Biochemist: The target is a RidA family protein from Bradyrhizobium: MVLGWQYTDPHPHVIVARPTQTLGSRASCHQRSPPVPYWHRRCYSKRSGPHAHRNIGLSMIKRVLPYEGLLHEVVEHDGVLYIGGIVPEDTSLDISGQANDVLGQLARLLETVGSDLAHVLQVTIYMTNLKEKAEFNAAWKAHFTATNLPARAAIGVADLGPGVRLEMTATAARIR

The starting nanobody, numbered sequentially along its chain, is: EVQLVESGGGLVQAGGSLRLSCVASGIPNGSALVAWYRQPPGNERDWVATIMSGSTRYADSVKGRFTVSRDNAKNTLYLQMNSLEPEDTATYYCWDYDYDIWGQGTLVTVSS

Here is the predicted structure of the unmutated complex.
Amino acid sequence: MVLGWQYTDPHPHVIVARPTQTLGSRASCHQRSPPVPYWHRRCYSKRSGPHAHRNIGLSMIKRVLPYEGLLHEVVEHDGVLYIGGIVPEDTSLDISGQANDVLGQLARLLETVGSDLAHVLQVTIYMTNLKEKAEFNAAWKAHFTATNLPARAAIGVADLGPGVRLEMTATAARIR
Amino acid sequence: EVQLVESGGGLVQAGGSLRLSCVASGIPNGSALVAWYRQPPGNERDWVATIMSGSTRYADSVKGRFTVSRDNAKNTLYLQMNSLEPEDTATYYCWDYDYDIWGQGTLVTVSS
Repeated sequence: MVLGWQYTDPHPHVIVARPTQTLGSRASCHQRSPPVPYWHRRCYSKRSGPHAHRNIGLSMIKRVLPYEGLLHEVVEHDGVLYIGGIVPEDTSLDISGQANDVLGQLARLLETVGSDLAHVLQVTIYMTNLKEKAEFNAAWKAHFTATNLPARAAIGVADLGPGVRLEMTATAARIR
Repeated sequence: EVQLVESGGGLVQAGGSLRLSCVASGIPNGSALVAWYRQPPGNERDWVATIMSGSTRYADSVKGRFTVSRDNAKNTLYLQMNSLEPEDTATYYCWDYDYDIWGQGTLVTVSS
């Protein structure tokens, strides 16, 4: 299988061998003010050094939590978090238990990467048995308010592996 | 200003141990997600370990030999490296996800 990710070269936040625009942070900014992208403010916060800051200019993608050489659990670009598939840790549970497991994992992961369930944008739920959808929906409602419900699709699939009743993918807006 | 400073590198015999430190400054509430990477001589930077709230993750090549931990009072991340092999020779870096900053690195050399 071909890996779904690779180290970018140069690093999104590191330089080793330097192409001209991959050098570290932008230590200085033009006097021209607007429009100034928000990434411009990082120029002022980095210690100036000709070295690692130049890679920041080539890639604004952060890749977090590599998994098995196949993917990253979270990829961030332009303040949007792309969450890899989450499956329950305890596959012996019924659909309600597995739903709470996965939604709990999502909430904890989002908190770690500077977001929360209120800023989830889109969720896709893959279920091995759509007849369980009503029970899944009951668990789902316990994790959101009416005003922060994301865009959602729930889709039936043939198989997600032993004991797995659902897998969930999501995107979220970063807030921190 | 946010900074990360690694220390604890040095020369060690195969089978030996080292403990690396990464001291963070300028982060008001401490780091939520911090990772160790390493760059072997002449090679690209590889992921080693990540510590976040309630969880740690390790690359397969270091599982069982390396342990990441933190001391929130000192705002310091640790990498305990045991059973070192020559293949562990690299410059070790820490990275803070929220601030997207790297330390300058600390060199570990494992001799056979």

Structural biologist: All structures and outcomes here are computed predictions, not measurements.

Biochemist: The first trial makes p.Ser53Asn and p.Arg57Lys in CDR2, and p.Asp98Leu in CDR3. Ser53 has no lasting contact, Arg57 meets target Leu65 and Glu73, and Asp98 salt-bridges target Arg174 and Arg176. What is the expected effect?

Structural biologist: Weaker predicted binding, so the start remains the working design. In a different pose, Asn53 hydrogen-bonds to target Thr112, while Lys57 reaches target Trp5 and the Pro66 backbone. The salt bridges from positions 57 and 98 disappear, which may outweigh those gains.

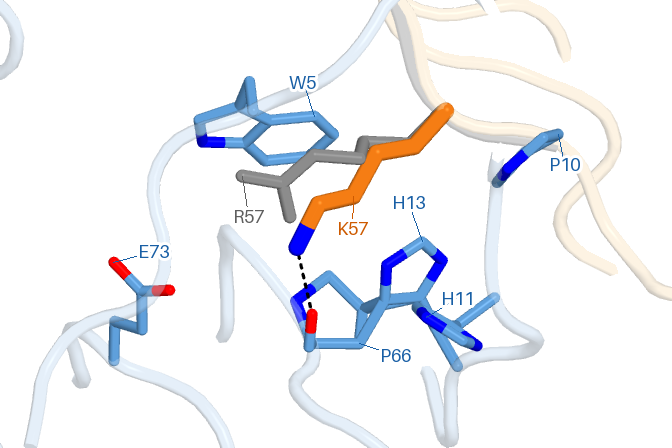
p.Arg57Lys near target Trp5, Pro66 and Glu73, with the old side chain gray, the new orange and the target blue. These views use one predicted model apiece and draw its polar contacts as dashes; the text goes by what most predictions agree on, which may be fewer bonds.

Biochemist: What's the likely effect of p.Met52Ala, p.Ser55Arg and p.Arg57Lys? Met52 rests against target Leu65 and Thr112, Ser55 is free, and Arg57 pairs with target Glu73.

Structural biologist: A predicted gain, making this the working design. The binder reorients, with Ala52 only grazing the target. Arg55 and Lys57 both salt-bridge target Glu73, and Lys57 also lies against Leu65 and Pro66, hydrogen-bonding to the latter's backbone. Extra positive charge plausibly suits that glutamate.

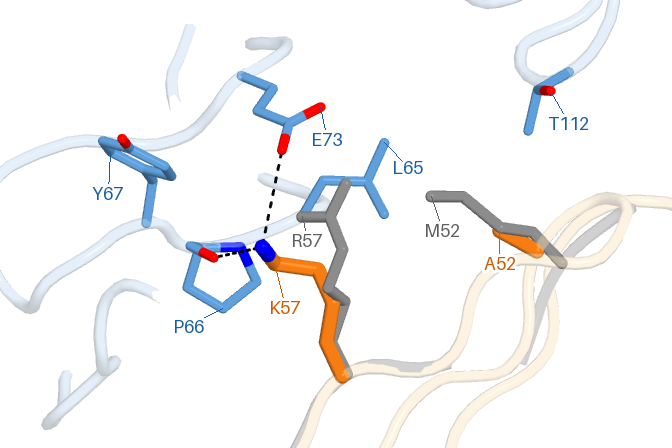
p.Arg57Lys and p.Met52Ala with target Leu65, Pro66, Glu73 and Thr112.

Biochemist: Would p.Ser53Arg, p.Arg55Gly and p.Lys57Arg hurt the grip? Ser53 now hydrogen-bonds to target Thr112, and the other two hold target Glu73.

Structural biologist: Yes, predicted binding weakens. The pose changes and Arg53 gains a salt bridge to target Glu111. But Gly55 cannot pair with Glu73, and Arg57 misses Pro66, losses that probably cost more.

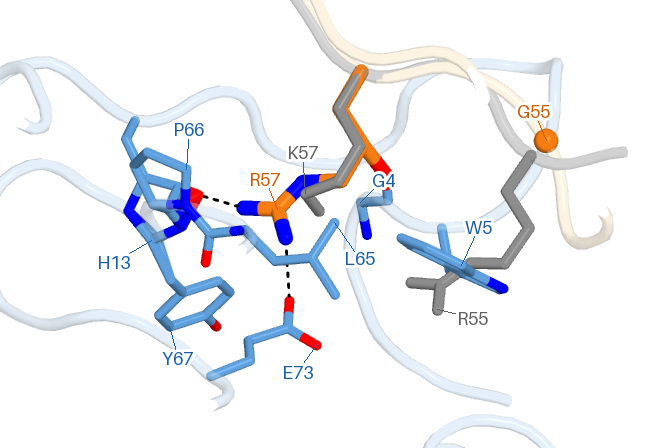
p.Lys57Arg and p.Arg55Gly near target Leu65, Pro66 and Glu73.

Biochemist: What should I expect from p.Ala32Leu in CDR1 with p.Ser53Asn? Both old residues touch Thr112 on a target helix.

Structural biologist: Stronger predicted binding, and both are carried forward. In a new pose, Leu32 covers target Glu111 and Thr112, and Asn53 hydrogen-bonds to both. The longer side chains seem to engage more of the helix, though I can't divide the credit.

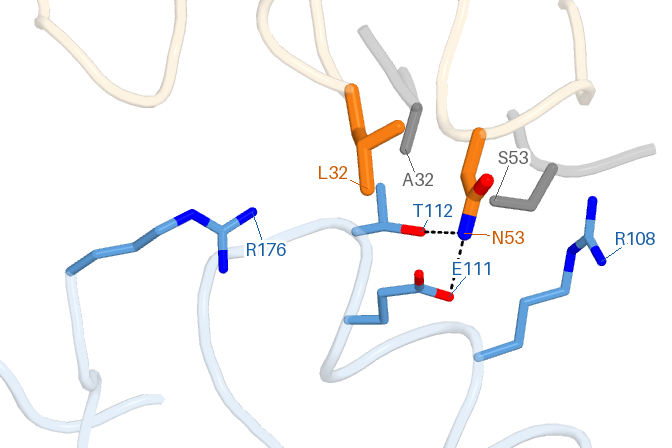
p.Ser53Asn and p.Ala32Leu beside target Arg108, Glu111 and Thr112.

Biochemist: How are p.Thr50Leu, p.Tyr99Gln and p.Ile101Glu likely to fare? Thr50 brushes target Leu65, and the others make no regular contact.

Structural biologist: The prediction is a loss. Leu50 settles against target Leu65 and Glu101 pairs with target Lys46, while Gln99 stays free. However, the binder shifts, taking its Leu33 and Lys57 off Leu65 and its Arg55 off Glu73. The new contacts apparently don't repay the displaced ones.

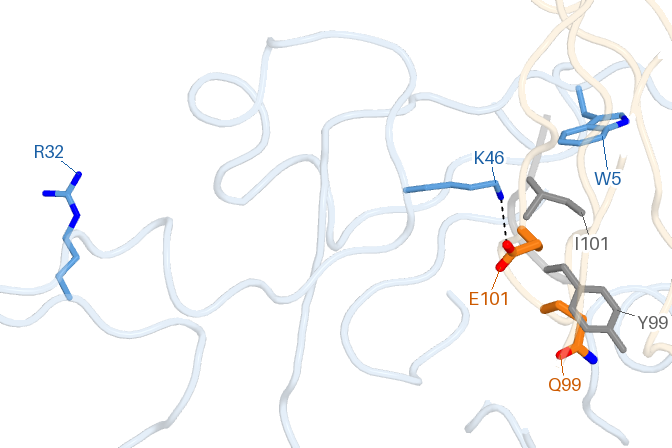
p.Ile101Glu and p.Tyr99Gln with target Trp5, Arg32 and Lys46.

Biochemist: Would p.Lys57Gln with p.Tyr97Ser loosen the hold? Lys57 engages target Leu65, Pro66 and Glu73. Tyr97 lies against target Lys62, Val64, Val113 and Arg174, and hydrogen-bonds to Lys62 and Glu76.

Structural biologist: Yes, severely in the prediction, which finds no reliable pose. Glutamine lacks lysine's charge, and serine lacks tyrosine's ring and reach, so two anchors are probably weakened together.

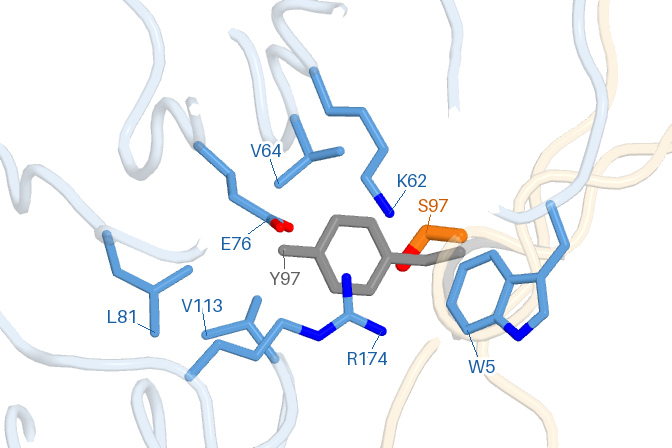
p.Tyr97Ser, overlaid on the earlier pose, among target Lys62, Val64, Glu76 and Val113.

Biochemist: What is expected of p.Leu32Asn, p.Leu33Phe and p.Asn53Glu? Leu32 and Asn53 contact target Glu111 and Thr112, while Leu33 sits against target Val64, Leu65 and Thr112.

Structural biologist: Much weaker predicted binding, in a different pose. Phe33 keeps the same partners, but Asn32 leaves the helix and Glu53 lands near target Glu111. Lost packing and repulsion between the glutamates are plausible causes.

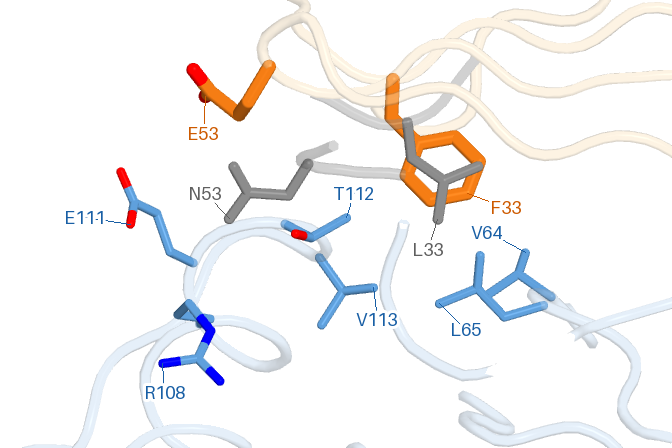
p.Leu33Phe and p.Asn53Glu with target Val64, Leu65, Glu111 and Thr112.

Biochemist: What's the likely result of p.Asn53Gly, p.Arg55Met and p.Lys57Arg? Asn53 bonds to the target helix, Arg55 to target Glu73, and Lys57 to Glu73 and Pro66.

Structural biologist: A predicted loss, again with an altered pose. Gly53 hardly reaches target Thr112, Met55 leans on Leu65, and Arg57 retains only the Glu73 bridge. Methionine's nonpolar contact seems unable to replace the missing polar ones.

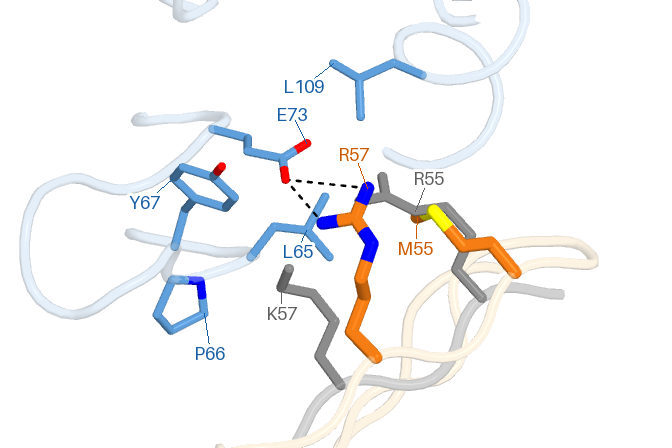
p.Lys57Arg and p.Arg55Met near target Leu65, Pro66 and Glu73.

Biochemist: Would p.Leu33Ile and p.Asp100Ile hurt? Leu33 contacts target Val64, Leu65 and Thr112, whereas Asp100 just skims target Thr8 and Lys62.

Structural biologist: Yes, predicted binding falls sharply, and no trustworthy pose emerges. Isoleucine branches nearer the backbone than leucine and may fit poorly at 33. Removing an acid near target Lys62 could also matter.

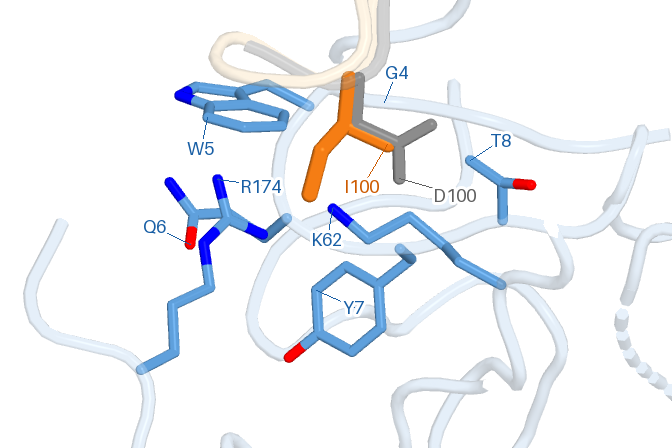
p.Asp100Ile, overlaid on the earlier pose, near target Thr8, Lys62 and Arg174.

Biochemist: What effect do you expect from p.Leu32Ile, p.Lys57His and p.Tyr99Phe? Leu32 covers target Glu111 and Thr112, Lys57 holds target Leu65, Pro66 and Glu73, and Tyr99 is free.

Structural biologist: A large drop in predicted binding. With the binder repositioned, Ile32 meets target Val113 instead, His57 keeps only Leu65, and Phe99 stays free. Histidine, shorter and mostly neutral, is probably a poor substitute for lysine here.

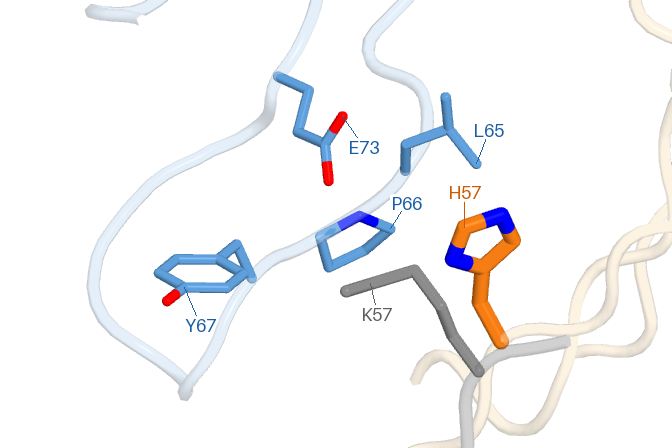
p.Lys57His with target Leu65, Pro66 and Glu73.

Biochemist: And the likely effect of p.Leu33Ile with p.Ile101Val? Leu33 touches target Val64, Leu65 and Thr112, while Ile101 has no stable partner.

Structural biologist: A large predicted loss. The pose differs, Ile33 loses target Leu65, and Val101 still finds no partner. Both trials containing Ile33 fare badly, suggesting that shape matters here, although neither isolates it.

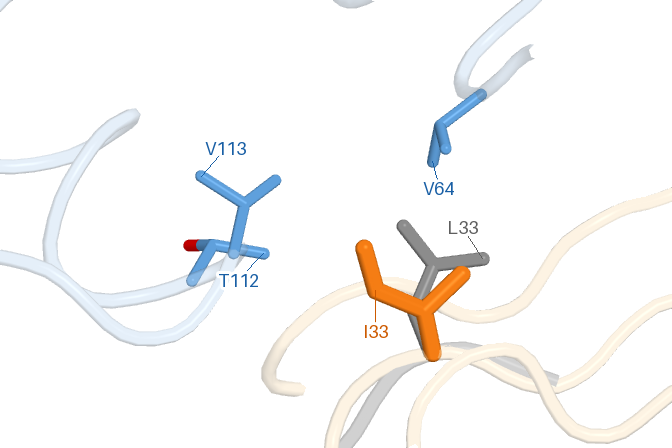
p.Leu33Ile beside target Val64, Thr112 and Val113.

Biochemist: Would p.Val34Ala, p.Arg55Gly and p.Tyr99His weaken the grip? Only Arg55 has a consistent contact, with target Glu73.

Structural biologist: Yes, greatly, according to the prediction. The binder sits differently, with Gly55 skimming target Trp5, Gln6 and Tyr7, and the other two still free. The missing salt bridge may contribute, as may altered support within the binder from the smaller Ala34.

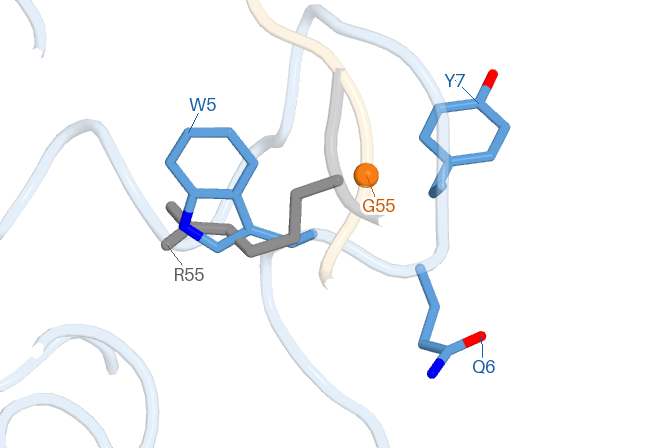
p.Arg55Gly near target Trp5, Gln6 and Tyr7.

Biochemist: What is the expected effect of p.Gly30Leu, p.Thr56Leu and p.Asp98Leu? Gly30 and Thr56 lack regular contacts. Asp98 salt-bridges target Arg174 and Arg176, and its backbone bonds to Arg174.

Structural biologist: Predicted binding improves, and this becomes the working design. In the new pose, Leu98 keeps only the backbone bond, and neither Leu30 nor Leu56 steadily touches the target. These contacts don't explain the gain, but Asp98's salt bridges appear dispensable in this setting.

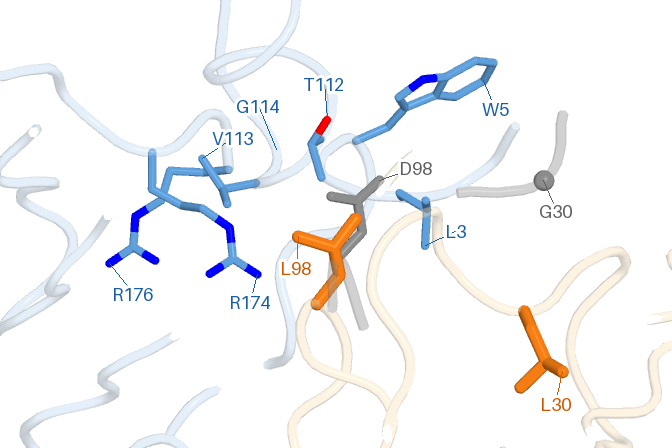
p.Asp98Leu and p.Gly30Leu with target Val113, Arg174 and Arg176.

Biochemist: What's likely with p.Leu32Gln, p.Tyr97Gly and p.Asp100Ala? Leu32 lies on the target helix, Tyr97 engages target Lys62, Val64, Glu76 and Val113, and Asp100 grazes Lys62.

Structural biologist: A steep predicted loss, without a dependable pose. Glycine removes Tyr97's ring and hydroxyl altogether. The earlier variant lacking this tyrosine also had no clear pose, so I suspect it is an anchor.

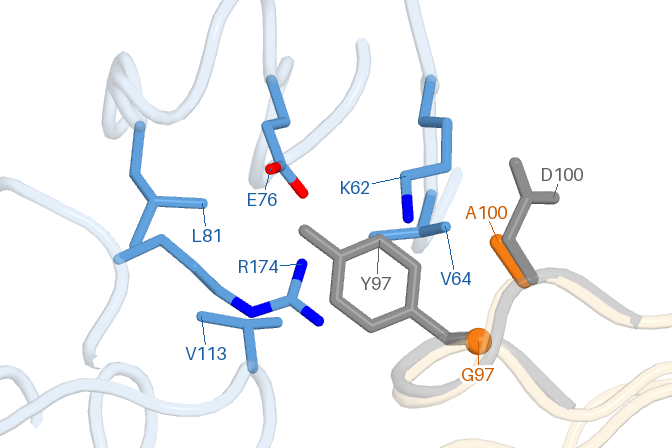
p.Tyr97Gly and p.Asp100Ala, overlaid on the earlier pose, near target Lys62, Val64 and Glu76.

Biochemist: Would p.Leu98Trp and p.Asp100Gln hurt? Leu98 bonds through its backbone to target Arg174, and Asp100 only brushes target Lys62.

Structural biologist: Yes, predicted binding is much weaker. Trp98 adds contacts with target Gly114, Arg176 and the Thr112 backbone, and Gln100 engages Lys62 and Arg174. Yet the binder shifts, pulling its Leu33 off Thr112 and its Ala52 and Lys57 off Leu65. Added bulk may pry the established interface loose.

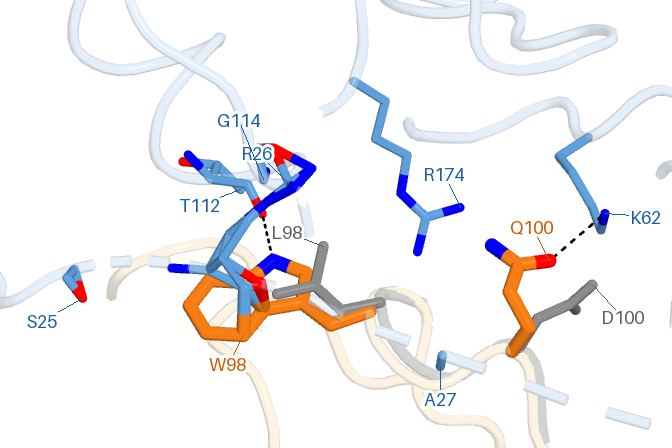
p.Leu98Trp and p.Asp100Gln among target Lys62, Thr112, Gly114 and Arg174.

Biochemist: What do you expect of p.Asn29Ser, p.Lys57Arg and p.Leu98Arg? Asn29 is free, Lys57 now holds target Leu65 and Pro66, and Leu98 has its backbone bond to target Arg174.

Structural biologist: Greatly diminished predicted binding. Arg98 keeps that bond and Ser29 stays free, but in the shifted pose Arg57 leaves target Leu65 and Pro66, and binder Arg55 loses Glu73. That loosening of CDR2 probably hurts, and Arg98 may also repel the target's arginines.

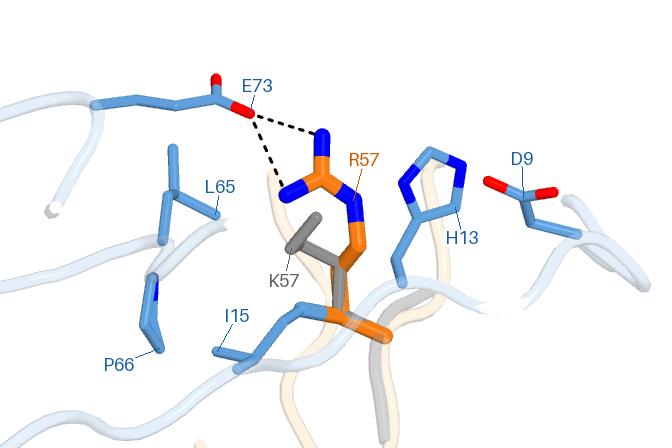
p.Lys57Arg with target Asp9, Leu65, Pro66 and Glu73.

Biochemist: What's the likely effect of p.Leu32Ala, p.Asn53Gly and p.Arg55Gln? Leu32 covers target Glu111 and Thr112, Asn53 hydrogen-bonds to target Arg108 and Thr112, and Arg55 pairs with target Glu73.

Structural biologist: A predicted loss. The pose changes, Ala32 retains only target Thr112, Gly53 scarcely reaches it, and Gln55 finds no partner. Less contact with the helix and a missing charge could both contribute.

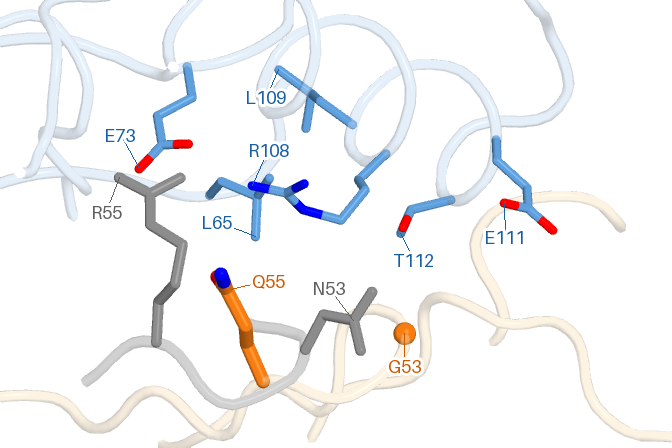
p.Asn53Gly and p.Arg55Gln near target Glu73, Arg108 and Thr112.

Biochemist: Which design is best overall?

Structural biologist: The one carrying p.Gly30Leu, p.Ala32Leu, p.Met52Ala, p.Ser53Asn, p.Ser55Arg, p.Thr56Leu, p.Arg57Lys and p.Asp98Leu. It is predicted to bind far better than the start, with a confidently modelled interface: EVQLVESGGGLVQAGGSLRLSCVASGIPNLSLLVAWYRQPPGNERDWVATIANGRLKYADSVKGRFTVSRDNAKNTLYLQMNSLEPEDTATYYCWDYLYDIWGQGTLVTVSS

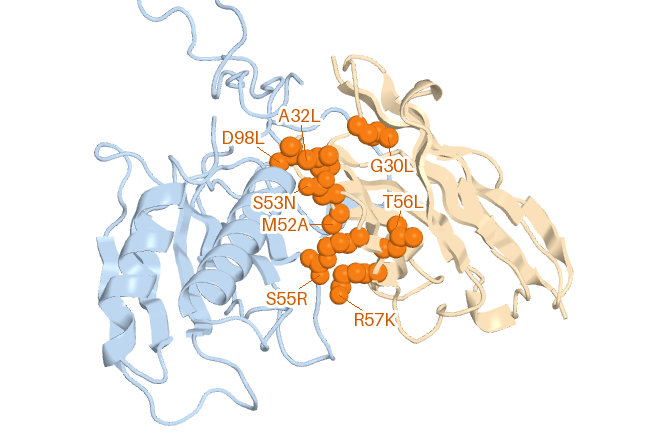
The final complex, target pale blue and binder pale orange, with side chains that differ from the start as orange spheres.

Biochemist: What does this target want from a binder?

Structural biologist: Since changes came in groups, individual preferences are inferences. The predictions favor binder Tyr97, its ring against target Lys62, Val64 and Val113 and its hydroxyl suited to Glu76. They favor leucines at binder 32 and 33 to cover target Glu111, Thr112 and Val64, with Asn53 hydrogen-bonding to the same helix.

Near target Leu65, Pro66 and Glu73, they favor a small Ala52, a positive Arg55 for the glutamate, and Lys57, which reaches the Pro66 backbone where arginine does not. Binder Trp47, Trp95 and Trp102 add packing against target Pro66, Val64 and His51 respectively, though they were never varied. Position 98 bonds to target Arg174 through its backbone and needs no acid.

The predictions argue against shrinking Tyr97, putting isoleucine at 33, placing an acid beside target Glu111, or removing the charge at 55. Replacing Asp100 or putting tryptophan or arginine at 98 also accompanies large predicted losses. Above all, avoid adding contacts that pull the binder away from target Leu65, Glu73 and Thr112.